# Reshaping a minibinder against a DinB family protein

The target was a bacterial DinB family protein, possibly a single domain of it. Its binding site was mostly helical and brought together residues from both ends of the chain.

Target sequence: MNKLVTEYFPLFKLYQAIRAQLMEALTDADLTYELGGETLPLGMLCKEIGEVQHAYIESFKTFSLHFNYVHPNPEIARSVAQLKSWYAELDAELDRVIESFSDDDLAHKIIDRGGGFTIPIQFQLEIYKEALLIFYGKASIYLRAMRKPRPHQMVEWIA

Starting minibinder, 64 residues: MTRQDKKYYGQAEFGLEYVVENGKSKDALRSFFNYFMDQYGIFVSKEVKDRMYELKEEYLAKIN

Here is the predicted structure of the unmutated complex.
């Protein structure tokens, strides 16, 4: 078991658990809610973070990050059940890929983020965690605009 | 207890629970906790830090 899995992963899993709690709080109708302006419907935001996770998972396999994945079924953005199922698949695949690294991989493998910017494996996972936190910040505003309570751990653990 | 104290205590508790629920060793639990306190212990009051060490021992006792 590599150091990333033993040291950081238990904390990282907390951030994934918040997404599950968010899905438990939403209905399909909620996914259609729009803040107005150029903002996305909430369901499209939920689809986007899954597509981002897919891109990060692929970067751990190819050592190059590309934000070009689009889920083939656009209806997923309107179904809490489908989002939950997809997130579970994404989480299981991320676990498998991160657990597959040796400590030597953690020390020496680099991921190309483009523009000459390269980083080690753990830093790439920490940047994906930042994308999750940004998503939670956005989702929190949608929940407040809809006058829905935020999940307790979203408030307590991240704001 | 401050909001910051509650946050870090809750995060540590979640991580400890994750280690136990996934059948990891006592060494894995110590590895996570030492990492967590090294990164975040400075932001937690002494009283709550002491309680976090007690919490770690409680979770260690759950592992054979």
């Amino acid at each position: 078991m590599n150091k990333l899995v033993t040291e950081y992963f238990p904390l990282f899993k907390l951030y994934q658990a918040i997404r599950a709690q968010l899905m438990e709080a939403l209905t399909d109708a909620d996914l259609t809610y729009e803040l107005g302006g150029e903002t996305l419907p909430l369901g499209m935001l939920c689809k986007e973070i899954g597509e981002v996770q897919h891109a990060y998972i692929e970067s751990f396999k190819t050592f190059s990050l590309h934000f070009n994945y689009v889920h083939p079924n656009p209806e997923i953005a309107r179904s809490v059940a489908q989002l939950k199922s997809w997130y579970a698949e994404l989480d299981a695949e991320l676990d498998r890929v991160i657990e597959s690294f040796s400590d030597d991989d953690l020390a020496h493998k680099i991921i190309d983020r483009g523009g000459g910017f390269t980083i080690p494996i753990q830093f790439q996972l920490e940047i994906y965690k930042e994308a999750l936190l940004i998503f939670y910040g956005k989702a929190s505003i949608y929940l407040r605009a809809m006058r829905k309570p935020r999940p307790h751990q979203m408030v307590e653990w991240i704001a | 207890m401050t909001r910051q104290d509650k946050k870090y205590y809750g995060q540590a508790e979640f991580g400890l629970e994750y280690v136990v629920e996934n059948g990891k060793s006592k060494d894995a639990l110590r590895s996570f906790f030492n990492y967590f306190m090294d990164q975040y212990g400075i932001f937690v009051s002494k009283e709550v830090k002491d309680r976090m060490y007690e919490l770690k021992e409680e979770y260690l006792a759950k592992i054979n």

Nothing was measured at the bench: every structure and every change in binding was a computed prediction. Each variant was built on the best design so far, called the template.

## The first helix and the loop after it

The first variant combined Q11K and K24Y, and the predicted consequence for complex formation was a gain. In the first helix, binder Gln11 had touched target Leu11, Leu14 and Trp157, hydrogen bonding to the Trp157 backbone. Lys11 stayed against Leu14 and Trp157 but bonded to target Tyr15 instead.

In the loop, binder Lys24 had reached only target Met1, whereas Tyr24 also covered Val5, Thr6 and Pro10 and bonded to the Val5 backbone. The broad ring plausibly suited this patch, though either swap could have driven the gain. Both entered the template.

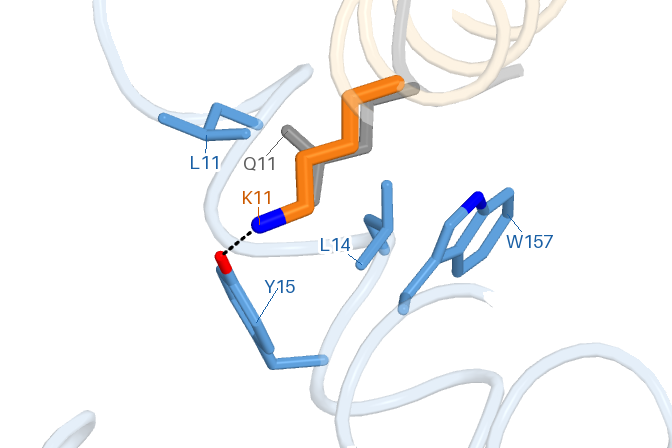
Q11K beside target Leu11, Leu14, Tyr15 and Trp157, with the old side chain gray, the new one orange and target residues blue. Dashes in these pictures mark polar contacts in a single prediction; the discussion ignores those that don't recur across predictions.

Set against the template, the modelled affinity of the K7R and G15N variant came out far behind. Binder Lys7 had rested on target Trp157, and Gly15 had grazed target Pro10. The variant could not be placed reliably, so crowding by the larger Asn15 was only a possible cause.

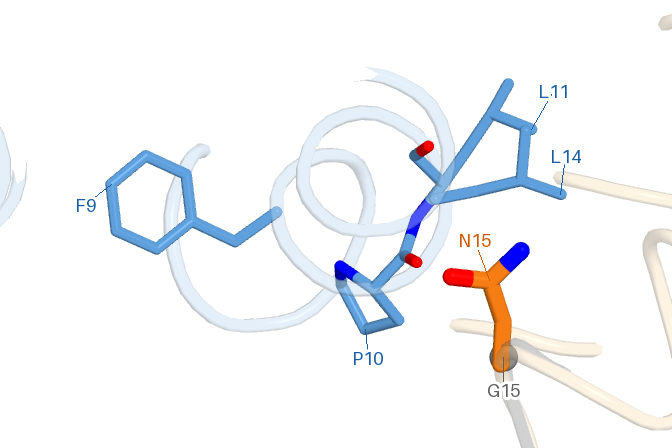
G15N, overlaid on the template's pose, near target Phe9, Pro10, Leu11 and Leu14.

## Both helices around target Pro10

With A28V and F32Y in the second helix, the binder was expected to bind far less tightly. Its Ala28 had skimmed target Met1 and Thr6, while Phe32 had lain against Pro10. No dependable complex emerged, perhaps because a branched side chain or an added hydroxyl needed more room than was available.

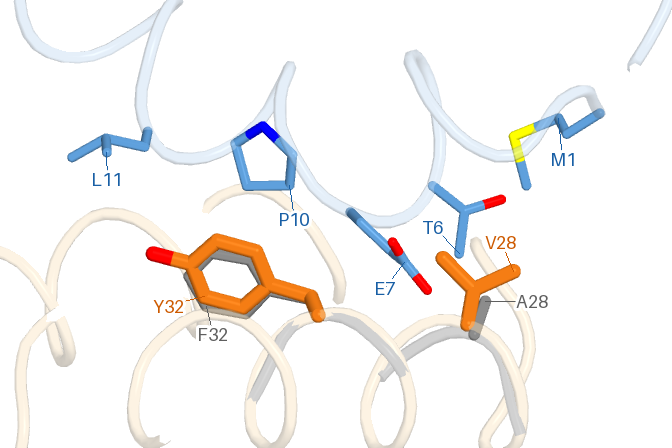
F32Y and A28V, overlaid on the template's pose, with target Met1, Thr6, Glu7, Pro10 and Leu11.

In the predictions, F14W with G15S appeared to boost binding. In the first helix, Trp14 met the same target residues as Phe14 had (Lys13, Leu14, Ala17 and Trp157), but with a larger ring. Ser15 turned glycine's glancing contact with target Pro10 into packing and a hydrogen bond to its backbone. Extra buried surface, the new bond or both may have helped, and both swaps were kept.

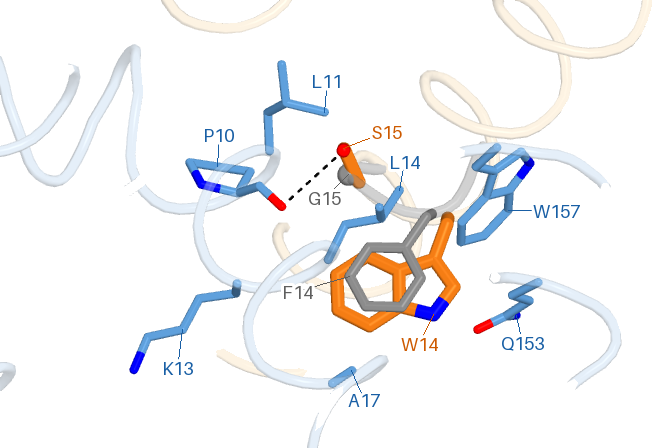
F14W and G15S among target Pro10, Lys13, Leu14, Ala17 and Trp157.

## The surface around target Glu7

Next, S15V and Y35Q were examined, and computed binding was greatly diminished. Valine lacked the hydroxyl that binder Ser15 had offered to target Pro10. Glutamine replaced the second helix's Tyr35, which had touched target Glu7 and hydrogen bonded to Gln122. Without a trustworthy structure, neither swap could be singled out.

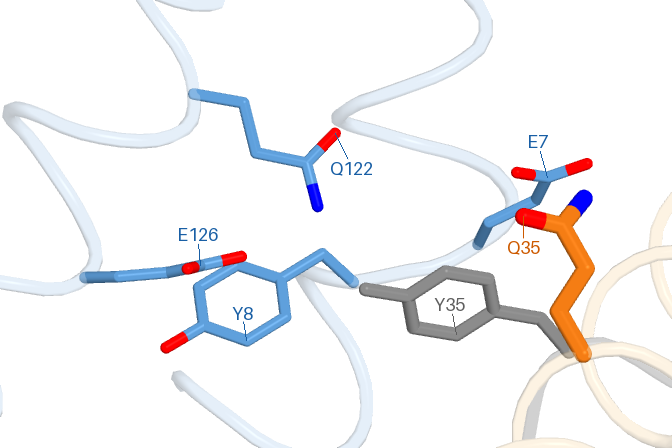
Y35Q, overlaid on the template's pose, near target Glu7, Tyr8, Gln122 and Glu126.

For Q4S, S25D, Y35K and D38E together, the predicted effect on complex formation was a gain. Binder Lys35 stayed against target Glu7 without the bond to Gln122, and binder Phe32 now reached Glu7 too. Binder positions 4, 25 and 38 made no lasting target contact before or after. A positive charge beside acidic Glu7 offered a plausible but unisolated explanation. All four swaps were carried forward.

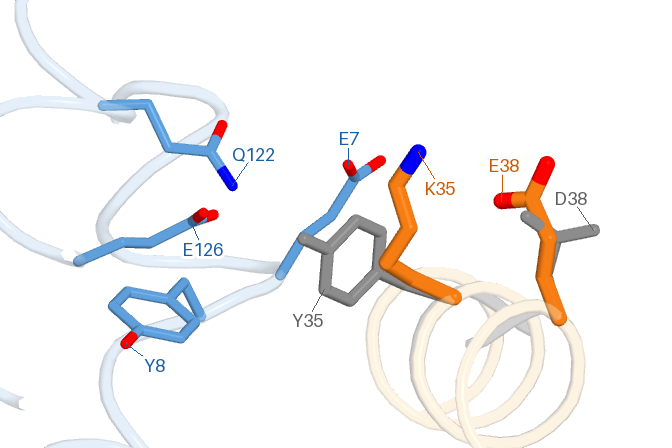
Y35K and D38E with target Glu7, Tyr8, Gln122 and Glu126.

The computed affinity of the A28E and F32P variant fell far behind the template's, and its placement was uncertain. Proline removed the ring that had covered target Glu7 and Pro10 and probably disturbed the second helix, since it lacks a backbone hydrogen bond donor. Glutamate added bulk and charge where binder Ala28 had brushed target Met1 and Thr6.

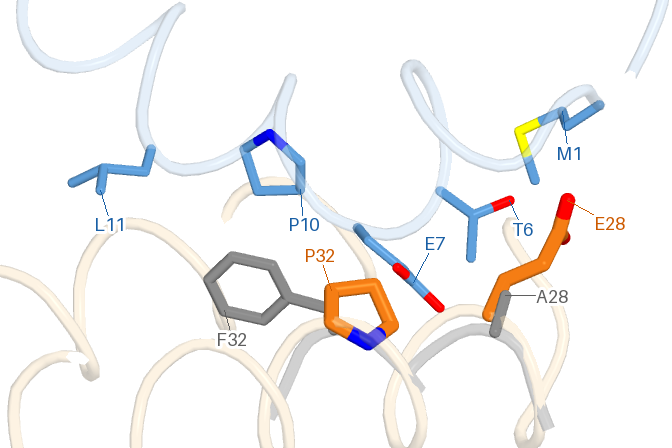
F32P and A28E, overlaid on the template's pose, with target Met1, Thr6, Glu7, Pro10 and Leu11.

## From target Leu11 to the C-terminal end

With K7Q, Y18R, F32Y and Y40W, the binder was expected to hold on much less tightly. In the template, its Lys7 had met target Trp157, Tyr18 had met Pro10 and Lys13, Phe32 had met Glu7 and Pro10, and Tyr40 had met Leu11. The variant yielded no credible arrangement. F32Y had now featured in two large losses, which raised suspicion without proving it responsible.

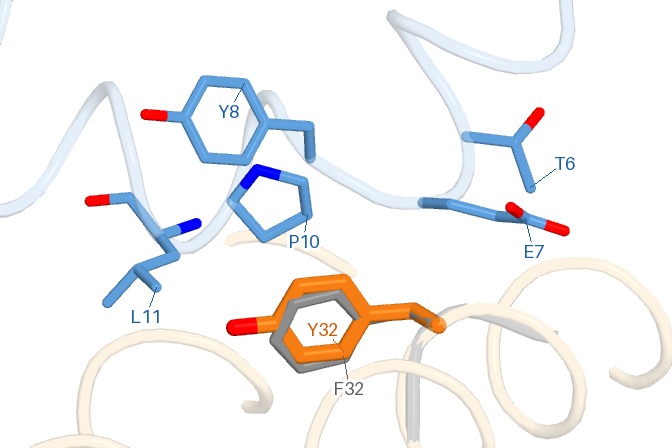
F32Y, overlaid on the template's pose, among target Thr6, Glu7, Tyr8, Pro10 and Leu11.

As modelled, R3K with F36S appeared to compromise binding. Binder Arg3 had only grazed target Val155 and Ala159, while Phe36 in the second helix had leaned on Leu11. Neither replacement held a steady contact. Losing the hydrophobic pairing of ring and leucine seemed the likelier cost.

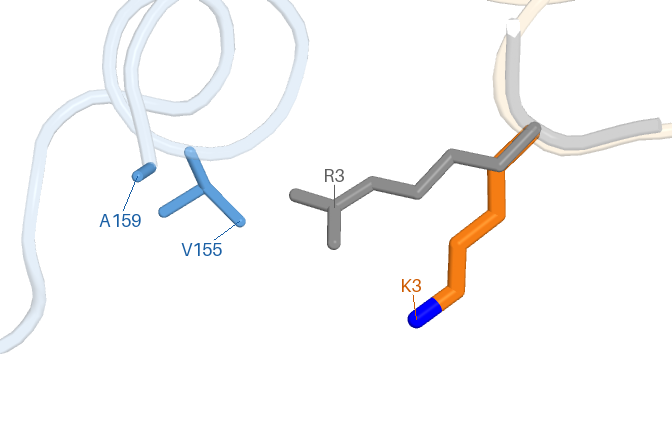
R3K near target Val155 and Ala159.

## The first helix over target Leu14 and Trp157

When the reversions K11Q and S15G were examined, predicted binding was diminished. Binder Gln11 still touched target Leu11, Leu14 and Trp157 but lacked lysine's bond to Tyr15. Gly15 gave up serine's bond to target Pro10, and binder Phe32 lost touch with Glu7. The result suggested that at least one of these hydrogen bonds mattered.

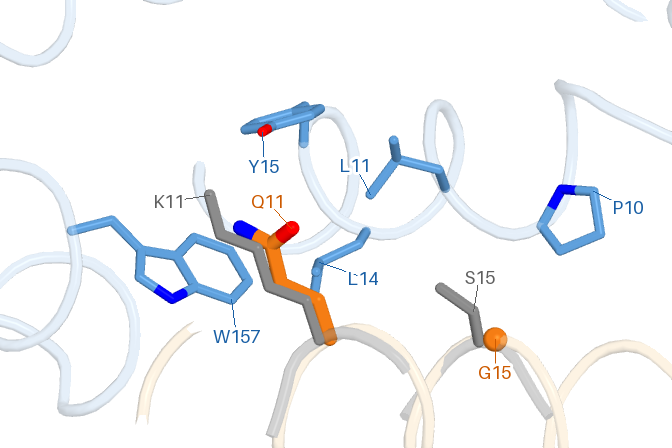
K11Q and S15G with target Pro10, Leu11, Leu14, Tyr15 and Trp157.

Pairing K11Q with W14D made about no difference to predicted complex formation, and the template stayed unchanged. This time binder Gln11 bonded to target Tyr15 and lay against Leu11, Tyr15 and Trp157. Of tryptophan's partners, Asp14 retained only target Leu14, but it added a hydrogen bond to Gln153. Polar bonding may have offset the lost packing, so a ring at position 14 did not seem essential.

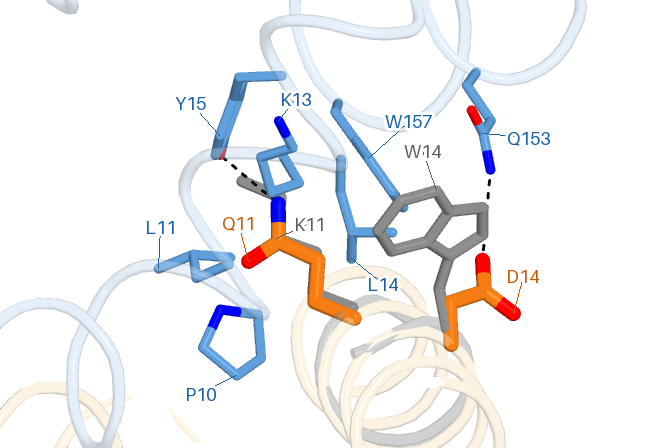
K11Q and W14D among target Leu11, Leu14, Tyr15, Gln153 and Trp157.

Compared with the template, the W14Y and Y18N variant came out behind in modelled affinity. Binder Tyr14 kept target Leu14 and Trp157 and gained Gln153, but lost Lys13 and Ala17. Asn18 also let go of Lys13, while staying on target Pro10 and bonding to its backbone. Binder Ser15 lost its own bond there, so the variant apparently traded one bond for another while shedding packing.

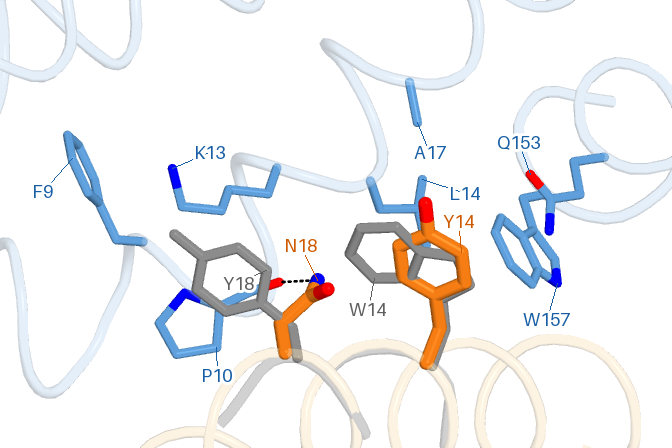
W14Y and Y18N with target Pro10, Lys13, Leu14, Ala17, Gln153 and Trp157.

With G10W and V19H, much weaker binding was expected. Binder Gly10 had scarcely reached target Trp157, whereas Trp10 lay against both Glu156 and Trp157. His19 touched target Pro10 as valine had, and binder Tyr24 lost its contact with Thr6. These modest changes did not explain so large a drop.

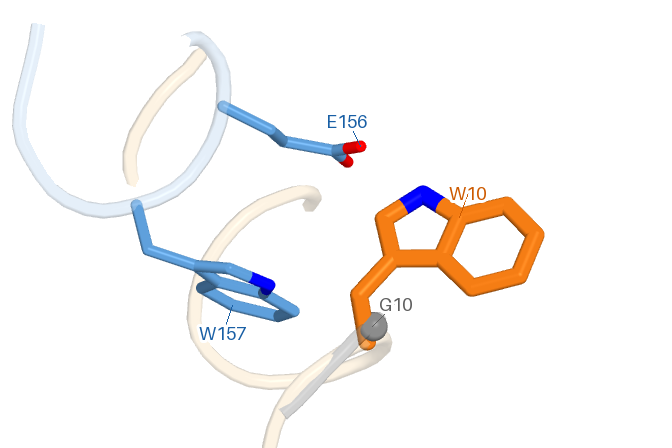
G10W beside target Glu156 and Trp157.

## Across the two-helix face

By computation, S31E with F36E appeared to compromise binding severely, leaving no reliable structure. Binder Ser31 had hydrogen bonded to target Glu7, so a glutamate there may have been repelled. The other glutamate put a charge where binder Phe36 had covered the target's nonpolar Leu11.

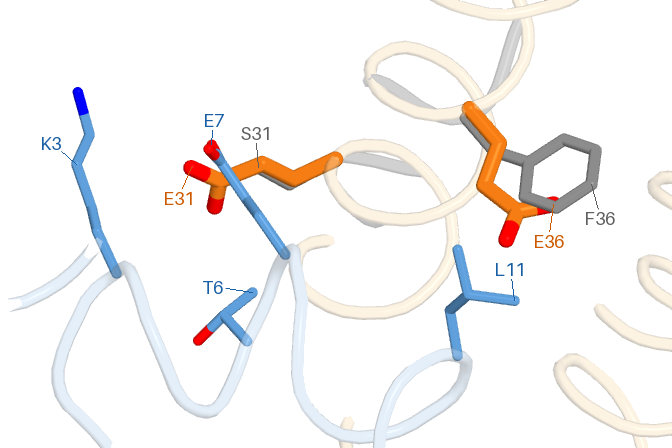
S31E and F36E, overlaid on the template's pose, with target Lys3, Thr6, Glu7 and Leu11.

Another variant carried K7I, K11Y, Y24M and K35Y, and modelled binding was sharply diminished. It replaced the binder lysines at target Trp157, Tyr15 and Glu7, along with the loop ring that had spanned Met1, Val5, Thr6 and Pro10. Its new contacts could not be trusted. Earlier templates had accommodated Tyr35, making the other swaps the stronger suspects.

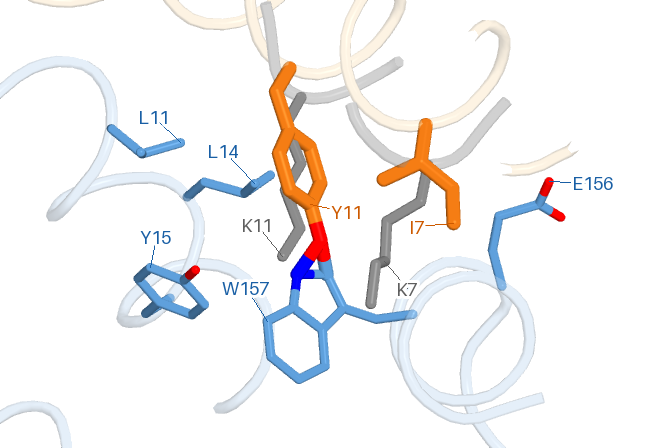
K11Y and K7I near target Leu11, Leu14, Tyr15, Glu156 and Trp157.

For G10M with F32V, the predicted consequence was a large loss in complex formation, with no convincing placement. Methionine added bulk where binder Gly10 had skirted target Trp157. Valine, shorter and less suited to helices, probably could not bridge target Glu7 and Pro10 as Phe32 had. Either swap could have been responsible.

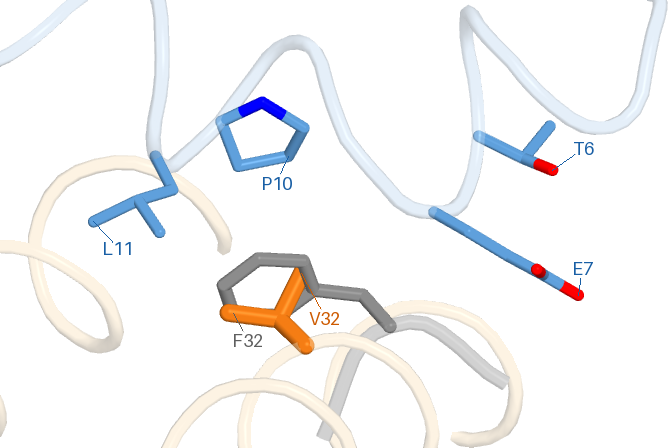
F32V with target Thr6, Glu7, Pro10 and Leu11.

## The whole interface

The best design was the sixth variant, carrying Q4S, Q11K, F14W, G15S, K24Y, S25D, Y35K and D38E. It was predicted to bind far better than the start, and its interface was modelled with confidence.

Final sequence: MTRSDKKYYGKAEWSLEYVVENGYDKDALRSFFNKFMEQYGIFVSKEVKDRMYELKEEYLAKIN

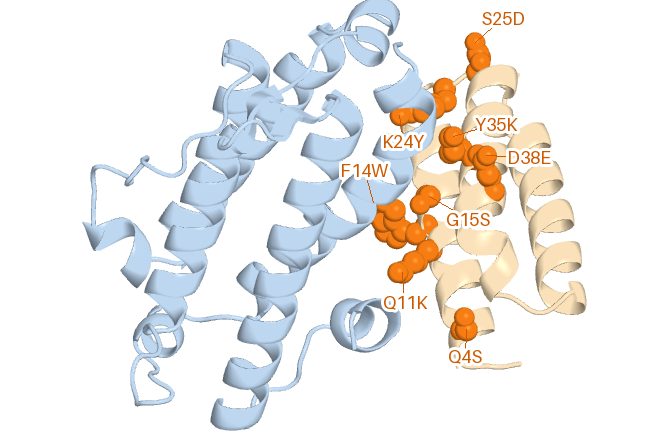
The final complex, with the target pale blue, the binder pale orange and side chains that differ from the start as orange spheres.

The predictions favored a binder that surrounded target Pro10 with a small hydrogen bond donor, Ser15, and the packing side chains Tyr18, Val19, Tyr24 and Phe32. They favored aromatic Phe36 and Tyr40 against target Leu11, and the long chains of Lys7 and Lys11 against Trp157, with position 11 bonding to Tyr15. Binder position 14 suited tryptophan, although aspartate alongside Gln11 did about as well. Near target Glu7, the preferred residues were hydrogen bonding Ser31 and positive Lys35.

Because swaps always came in groups, each preference remained an inference. The predictions disfavored variants that replaced binder Phe32 or Lys7, enlarged Gly10 or Ala28, put asparagine or valine at position 15, made position 36 polar, or placed an acid at position 31 beside target Glu7.